The target was an integrating conjugative element protein from Gilvimarinus, possibly a single domain of it, and the starting design was a 63-residue minibinder that lay against it with two helices. All structures and changes in binding described here were predicted, not measured.

Target sequence: MKRIATLLIALLCQETLGQSPETIADFGGNPFLKTPEIKLTPPRRDAYLNDHFPVHTPSMSPGRIRGGDLPLPHETAKLHPSFFVMGYDNYSVQWVSAHKQKLVEASAKGFVVNVESAAQLQQLRSILKPLTLIAAPGSSFTELWGVQHYPFFVHQGVLTQ

Starting binder sequence: MRSAEEFARDARQFFAFFAELIRRVRDTPEDPERRRKLRRELLDMLIEFIEVMAEEAAEAEEQ

In silico complex, binder last:
Amino acid sequence: MKRIATLLIALLCQETLGQSPETIADFGGNPFLKTPEIKLTPPRRDAYLNDHFPVHTPSMSPGRIRGGDLPLPHETAKLHPSFFVMGYDNYSVQWVSAHKQKLVEASAKGFVVNVESAAQLQQLRSILKPLTLIAAPGSSFTELWGVQHYPFFVHQGVLTQ
Amino acid sequence: MRSAEEFARDARQFFAFFAELIRRVRDTPEDPERRRKLRRELLDMLIEFIEVMAEEAAEAEEQ
């Protein structure tokens, strides 16, 4: 599992940048020695889950997004991102459930930007299967696009609710 | 199952998208510390995306 993630990162860095391997993967000549010895053991999985929570995004809260659809900047839109953003609240869950078919058809990944624990994230995953949910803070969305509310869907260069 | 090609395509799109966002955050906030925090946040978000995708790929292989 960790080996799969490492292989995928190296592969993606090569293709995304289209440049020499030293552009991203060079962390002083030997990236494997810079990484702490990581074993796929149960105590390490538990620590990983606990260390990542809580996930807070103070700039965003559940609510309606005014002004209709928001076109993204051209350079961002042409990259064709497909994802949605939600939190751990009833408004988010109801909205994602109502749009689930189109989110699945778009292969959209969900970022859960306000969630207190691994247990809460697992509850969302159980309710919203088969959607992929990733817990991470989202202050950058507010900074870059001025959006202060979730849920929303980014697809085909447009942010919609 | 052709999940490797679909996975690589999705991952390429997300890497390119997040790299563009990291670049734009470099130019947006006036405060250098805030710029660094937002760039770190985007990088951490990309790392979490990759880890979750790798876990899903591993679960699919077990079937």

Residues belong to the binder unless labelled as the target's. On helix 1, F14, F17 and F18 covered a largely hydrophobic surface that included target F83, F111 and W145. On helix 2, R34 paired with target E143, E41 hydrogen-bonded to target S139 and S140, and M45, F49 and V52 lay along the target's strands.

## Candidate 1: F49K

In a word, the prediction for F49K was worse, and by a wide margin. F49, on helix 2, had rested against target K109 and I134. The mutant could not be placed reliably, so its contacts were unknown, but a positive charge was plausibly ill suited to a site beside a lysine and a hydrophobic side chain.

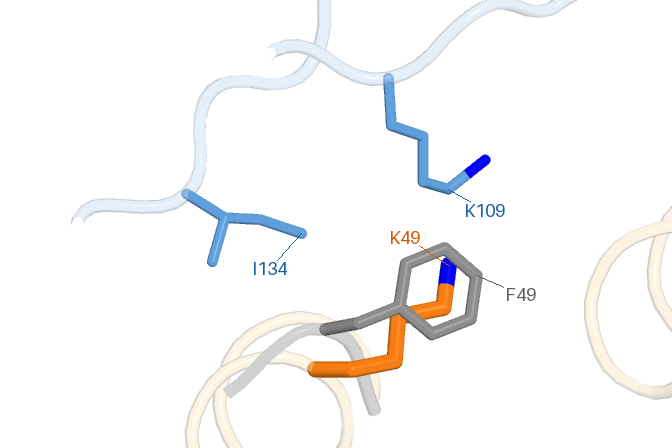
F49K with target K109 and I134; close-ups show the old side chain in gray, the new in orange and target residues in blue. Each close-up shows one of several predicted models, with close polar atoms joined by dashes; the description keeps to bonds found in a majority of the models.

## Candidate 2: E48D/E51G

With E48D/E51G included, the binder was expected to underperform the incumbent. The shorter D48 still touched target Y48, but its hydrogen bond moved from that residue to target H52. Position 51 had no stable contact either way, although glycine may have destabilized helix 2. The two effects could not be separated.

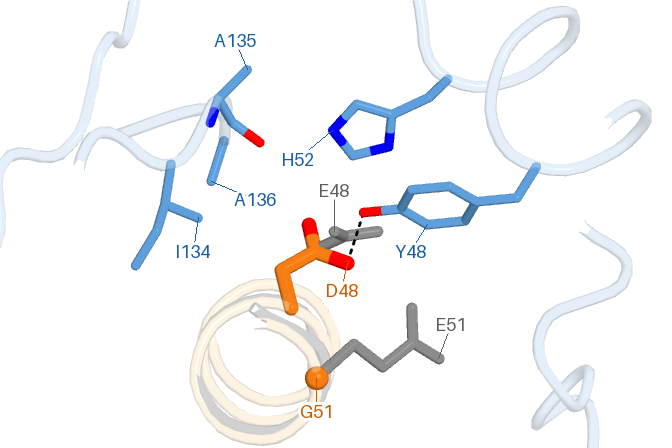
E48D/E51G with target Y48, H52 and I134.

## Candidate 3: E48Q

The computed verdict on E48Q was essentially unchanged binding. Although the pose shifted, glutamine kept the hydrogen bond to target Y48 and the packing against target Y48 and H52, suggesting that reach mattered more than charge. The starting design remained the incumbent.

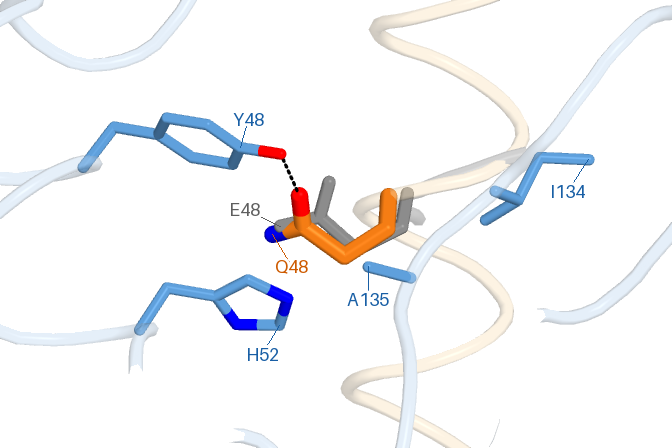
E48Q with target Y48, H52 and I134.

## Candidate 4: L21Q

Relative to the incumbent, L21Q strengthened the predicted association and was carried forward. Leucine, on helix 1, had leaned on target L144, whereas glutamine hydrogen-bonded to target T76. The binder resettled, and Q13 bonded to the backbone of target H80. An amide probably suited a site where a hydroxyl bordered hydrophobic surface.

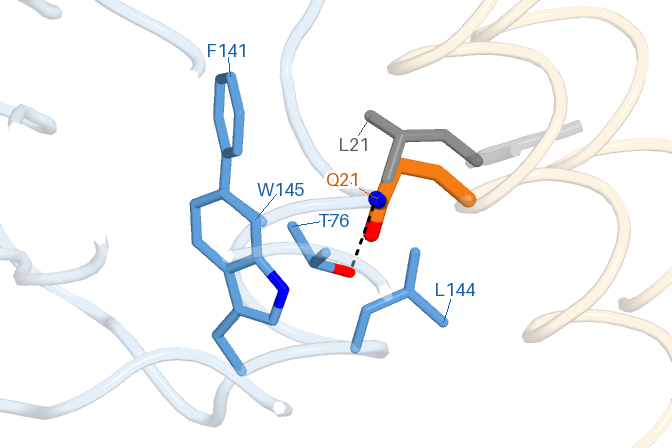
L21Q with target T76, F141, L144 and W145.

## Candidate 5: E56R/E62R

One word summed up the modelled outcome of E56R/E62R: worse. R56 kept a hydrogen bond to target T132 but no longer packed against it, and position 62 had no lasting partner before or after. E55 also lost its packing against target R45, so the two charge reversals may have unsettled the end of helix 2.

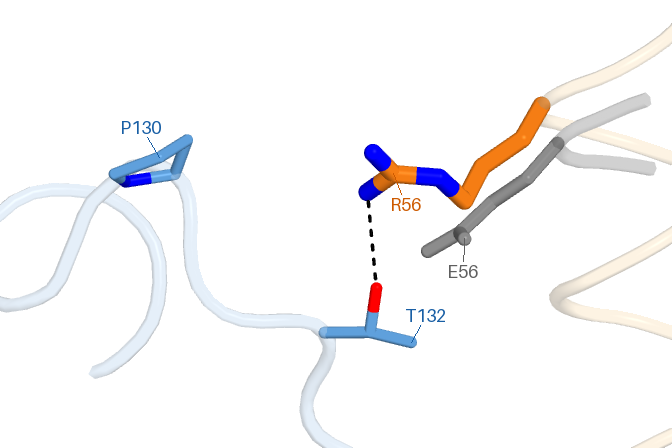
E56R with target P130 and T132.

## Candidate 6: L43R/L46F

Carrying L43R/L46F, the binder was predicted to outbind the incumbent, and it took over. Neither helix 2 leucine had engaged the target consistently. The larger F46 reached target I9, R43 grazed target Q14, and in the adjusted pose Q21 gained a hydrogen bond to target W145. Added hydrophobic contact may have helped, but neither mutation was tried alone.

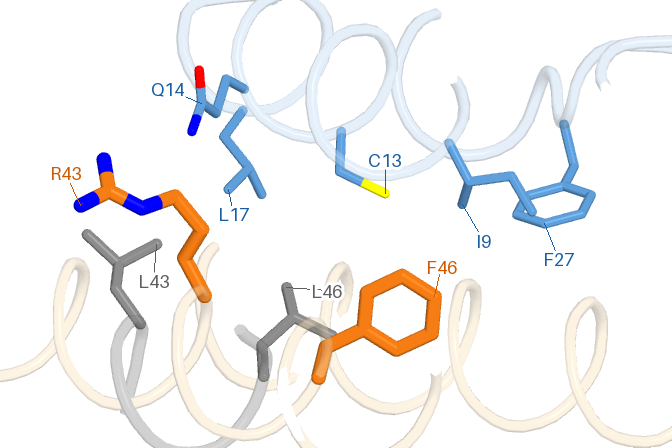
L43R/L46F with target I9, Q14 and F27.

## Candidate 7: F18M/Q21S

For F18M/Q21S, the verdict was greatly reduced binding in the model. Methionine did not preserve the contact of F18 with target F111. Serine retained the hydrogen bond to target W145 but not the one to target T76. Losing an aromatic contact and polar reach together probably loosened helix 1, where F14 and F17 both left target P81.

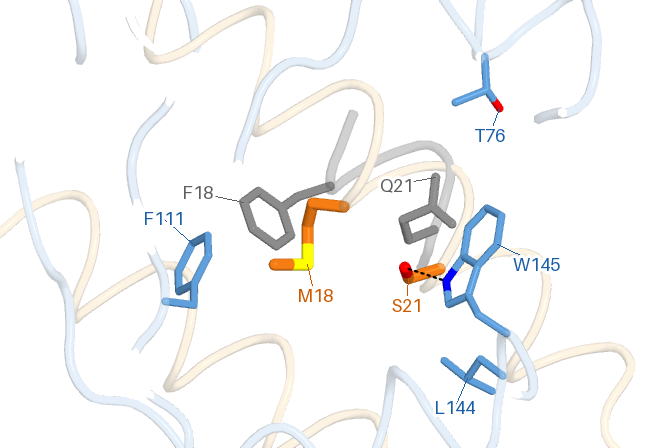
F18M/Q21S with target T76, F111 and W145.

## Candidate 8: F49L/E51R

Compared with the incumbent, F49L/E51R tightened the modelled association, and both mutations were kept. Leucine maintained the contacts with target K109 and I134, so these did not require an aromatic ring. Position 51 gave up a salt bridge with target R44 and lay against target Y48, a common arrangement for arginine and tyrosine. Either mutation, or the accompanying shift in pose, could have supplied the gain.

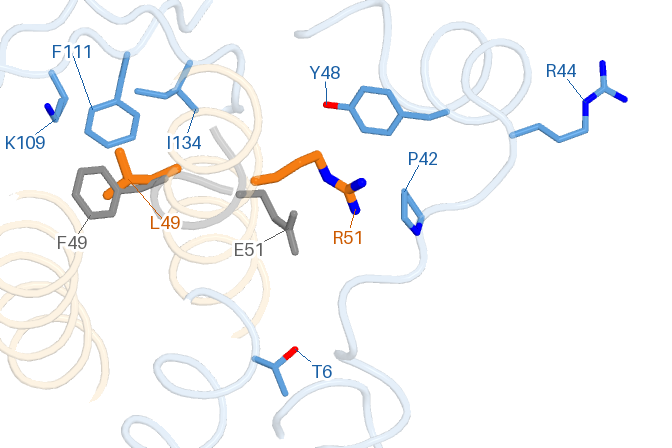
F49L/E51R with target R44, Y48, K109 and I134.

## Candidate 9: Q13I/E41M

In a word, Q13I/E41M was predicted to be neutral, and it was not adopted. I13 replaced hydrogen bonds to the backbone of target L79 and H80 with nonpolar contact. M41 touched target S139 but lost the glutamate's hydrogen bonds to target S139 and S140. New packing elsewhere, including L42 against target L144, may have compensated.

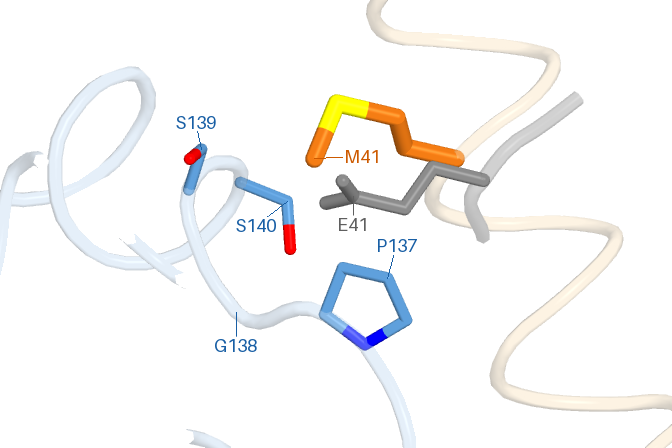
E41M with target P137, G138, S139 and S140.

## Candidate 10: D27R/D44F

With D27R/D44F present, the binder was expected to track the incumbent closely. Neither aspartate had a stable partner on the target, nor did R27, but F44 settled against target H52, A136 and P137. The contacts did not explain why this extra packing brought no benefit. The incumbent stayed.

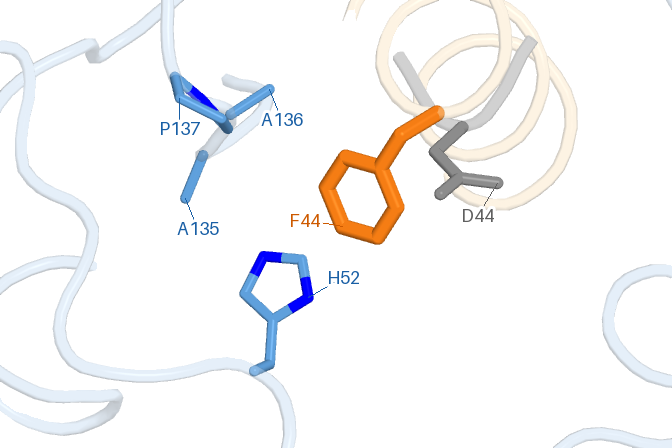
D44F with target H52, A136 and P137.

## Candidate 11: F17Y/Q21W

The computed verdict on F17Y/Q21W was reduced binding. Y17 kept most of its neighbours but exchanged target T76 for target H80. W21 spread across target P71, L72, L144 and W145, giving up the hydrogen bond to target T76. The added bulk may have displaced helix 1, since E20 also parted from target E75 and L79.

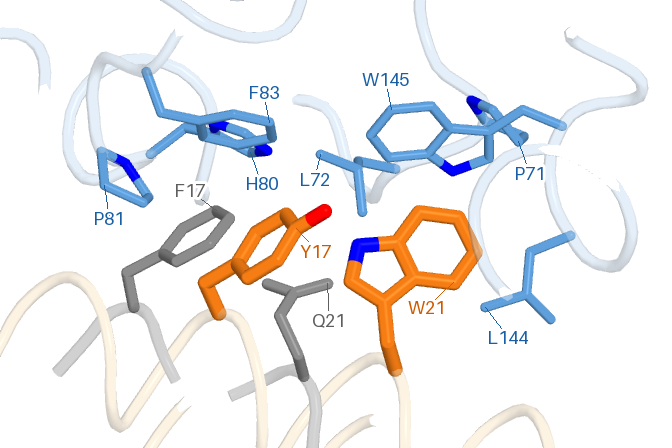
F17Y/Q21W with target P71, L72, H80, L144 and W145.

## Candidate 12: F14L/I22V

Relative to the incumbent, F14L/I22V weakened the predicted association. F14 had sat among target P81, F83 and K109, and I22 had touched target F27. Neither replacement held a persistent contact, which suggested that the smaller side chains fell short of the surface despite being hydrophobic.

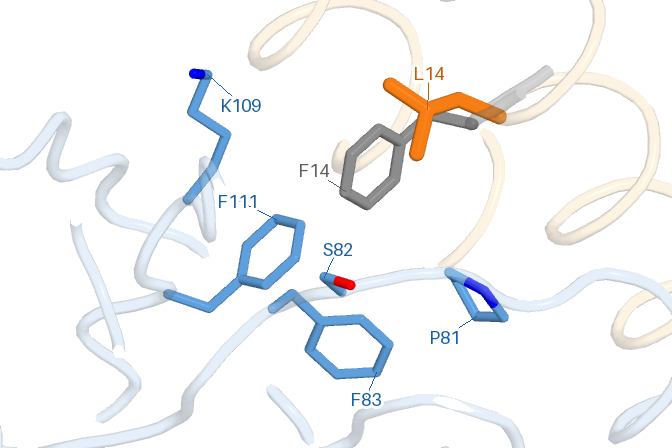
F14L with target P81, F83 and K109.

## Candidate 13: R36A/L42I

The word for the modelled effect of R36A/L42I was neutral, and the incumbent stood. R36 had only brushed target D26, so alanine probably had little to lose. Isoleucine at position 42 met target S140 just as the similarly sized leucine had.

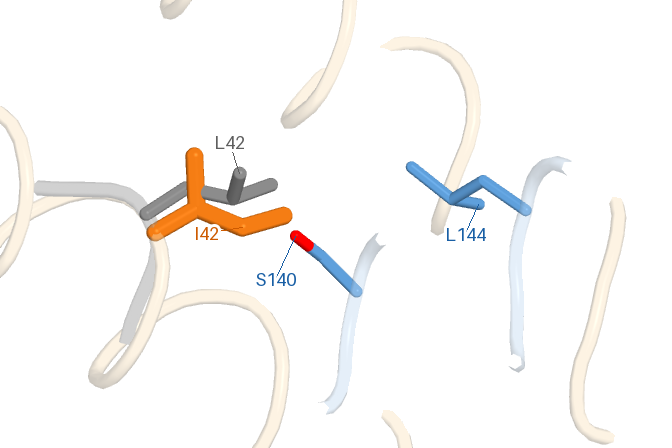
L42I with target S140 and L144.

## Candidate 14: R43T

A binder bearing R43T was expected to roughly match the incumbent and did not replace it. R43 had by then come to rest on target F27, a contact that threonine did not keep. The salt bridge from R39 to target D26 also disappeared, implying that both interactions were dispensable.

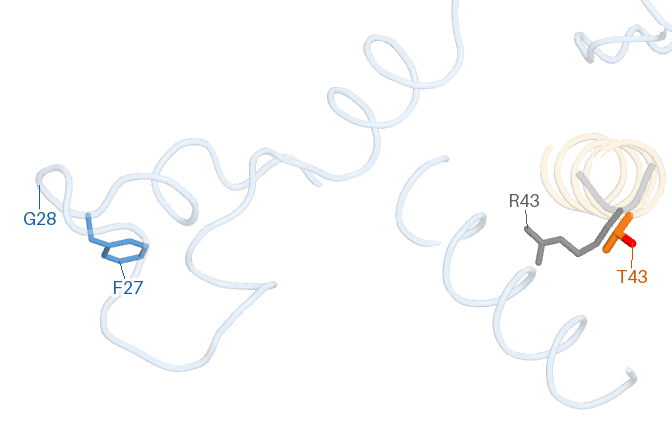
R43T with target F27 and G28.

## Candidate 15: F15V/E41F

The verdict on F15V/E41F was a large drop in predicted binding. Position 15 moved from target L12 to target T16. F41 touched target S140 but could not reproduce the glutamate's hydrogen bonds, and F18 lost target F111. Because those bonds had been lost without net cost in candidate 9, the rigid ring at 41, the smaller residue at 15, or both were likelier causes.

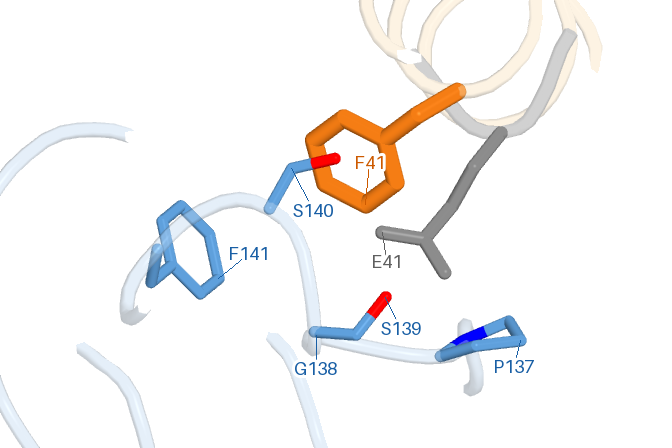
E41F with target P137, G138, S139 and S140.

## Candidate 16: M45S/R51L

Set against the incumbent, M45S/R51L scarcely altered the computed association and was not retained. M45 had packed against target F111, A136 and F141, whereas serine only skimmed the surface. L51 left target Y48 for a marginal contact with target R45. Gains on helix 1, including F14 against target F111, may have offset these losses.

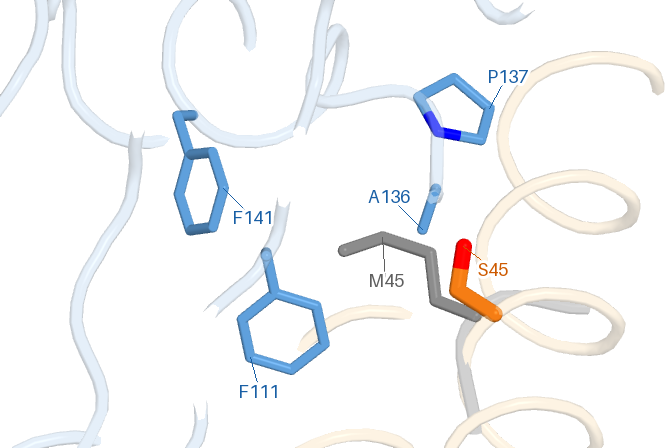
M45S with target F111, A136, P137 and F141.

## Candidate 17: R39M/E61K

Summed up in a word, the prediction for R39M/E61K was neutral, leaving the incumbent in place. The salt bridge from R39 to target D26 and the contact of E61 with target M1 both vanished, and neither new residue found a stable partner. Both interactions were probably peripheral.

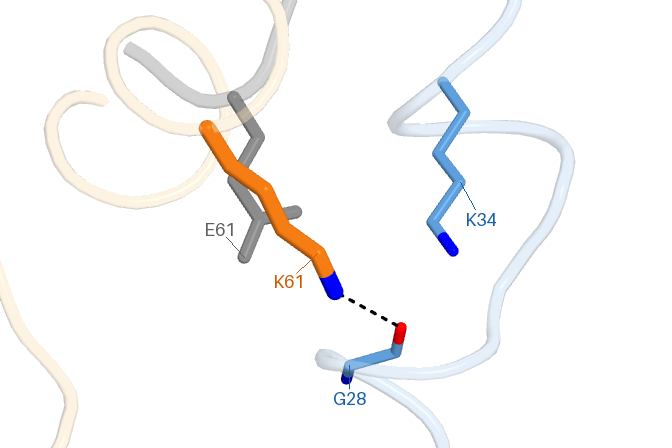
E61K with target G28 and K34, the old binder superimposed on the new pose.

## Candidate 18: D10E/L49M

With D10E/L49M included, modelled binding stayed close to that of the incumbent, which was retained. E10 preserved the salt bridge to target K109, while M49 kept target I134 and traded target K109 for target F111. Conserving the acid at one site and the nonpolar character at the other apparently sufficed.

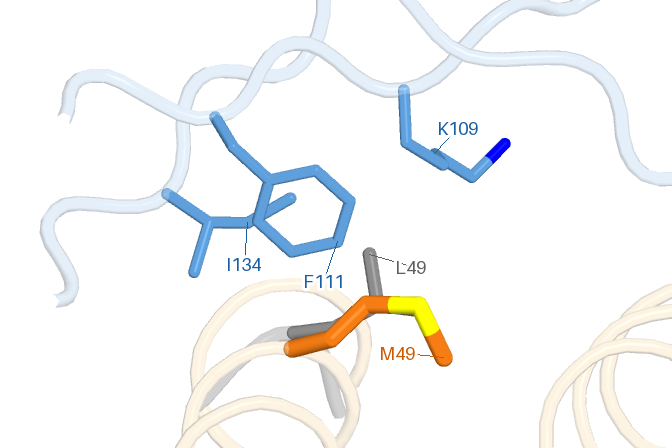
L49M with target K109, F111 and I134.

## Final design

The best design was candidate 8, which carried L21Q/L43R/L46F/F49L/E51R. It was predicted to bind far better than the start, with a confidently modelled interface.

Final binder sequence: MRSAEEFARDARQFFAFFAEQIRRVRDTPEDPERRRKLRRELRDMFIELIRVMAEEAAEAEEQ

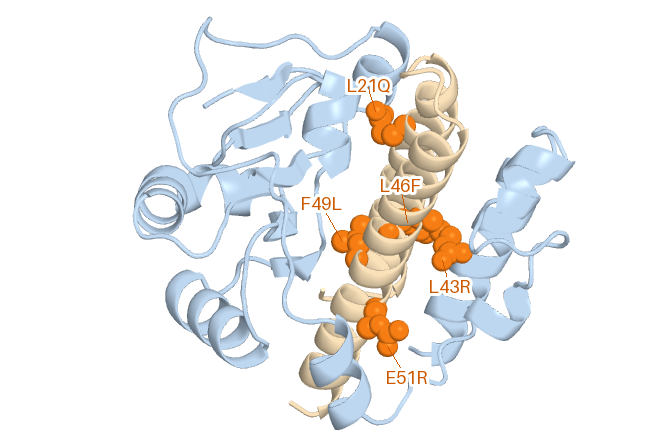
The final complex, with the target in pale blue, the binder in pale orange and side chains that differ from the start as orange spheres.

On helix 1, the predictions favored phenylalanines at 14, 17 and 18 against the surface formed by target P81, F83, F111 and W145, although these positions were changed only in double mutants. Glutamine at 21, within reach of target T76, was the only gain isolated to a single mutation.

On helix 2, they favored a hydrophobic residue at 49 against target I134, with leucine or methionine serving, and glutamate or glutamine at 48 facing target Y48. F46 and R51 each arrived in an improved pair, but their individual worth was unresolved, and F46 had no stable contact in the final model. E41 and E56 provided hydrogen bonds to target S139, S140 and T132, though methionine was tolerated at 41 in one pair. Changes at 36, 39, 43 and 61 made little difference.

The clearest thing to avoid was lysine at 49. With less certainty, since they came from paired mutations, the predictions also disfavored shrinking the hydrophobic side chains of helix 1, serine or tryptophan at 21, phenylalanine at 41, aspartate at 48 with glycine at 51, and arginines at 56 and 62.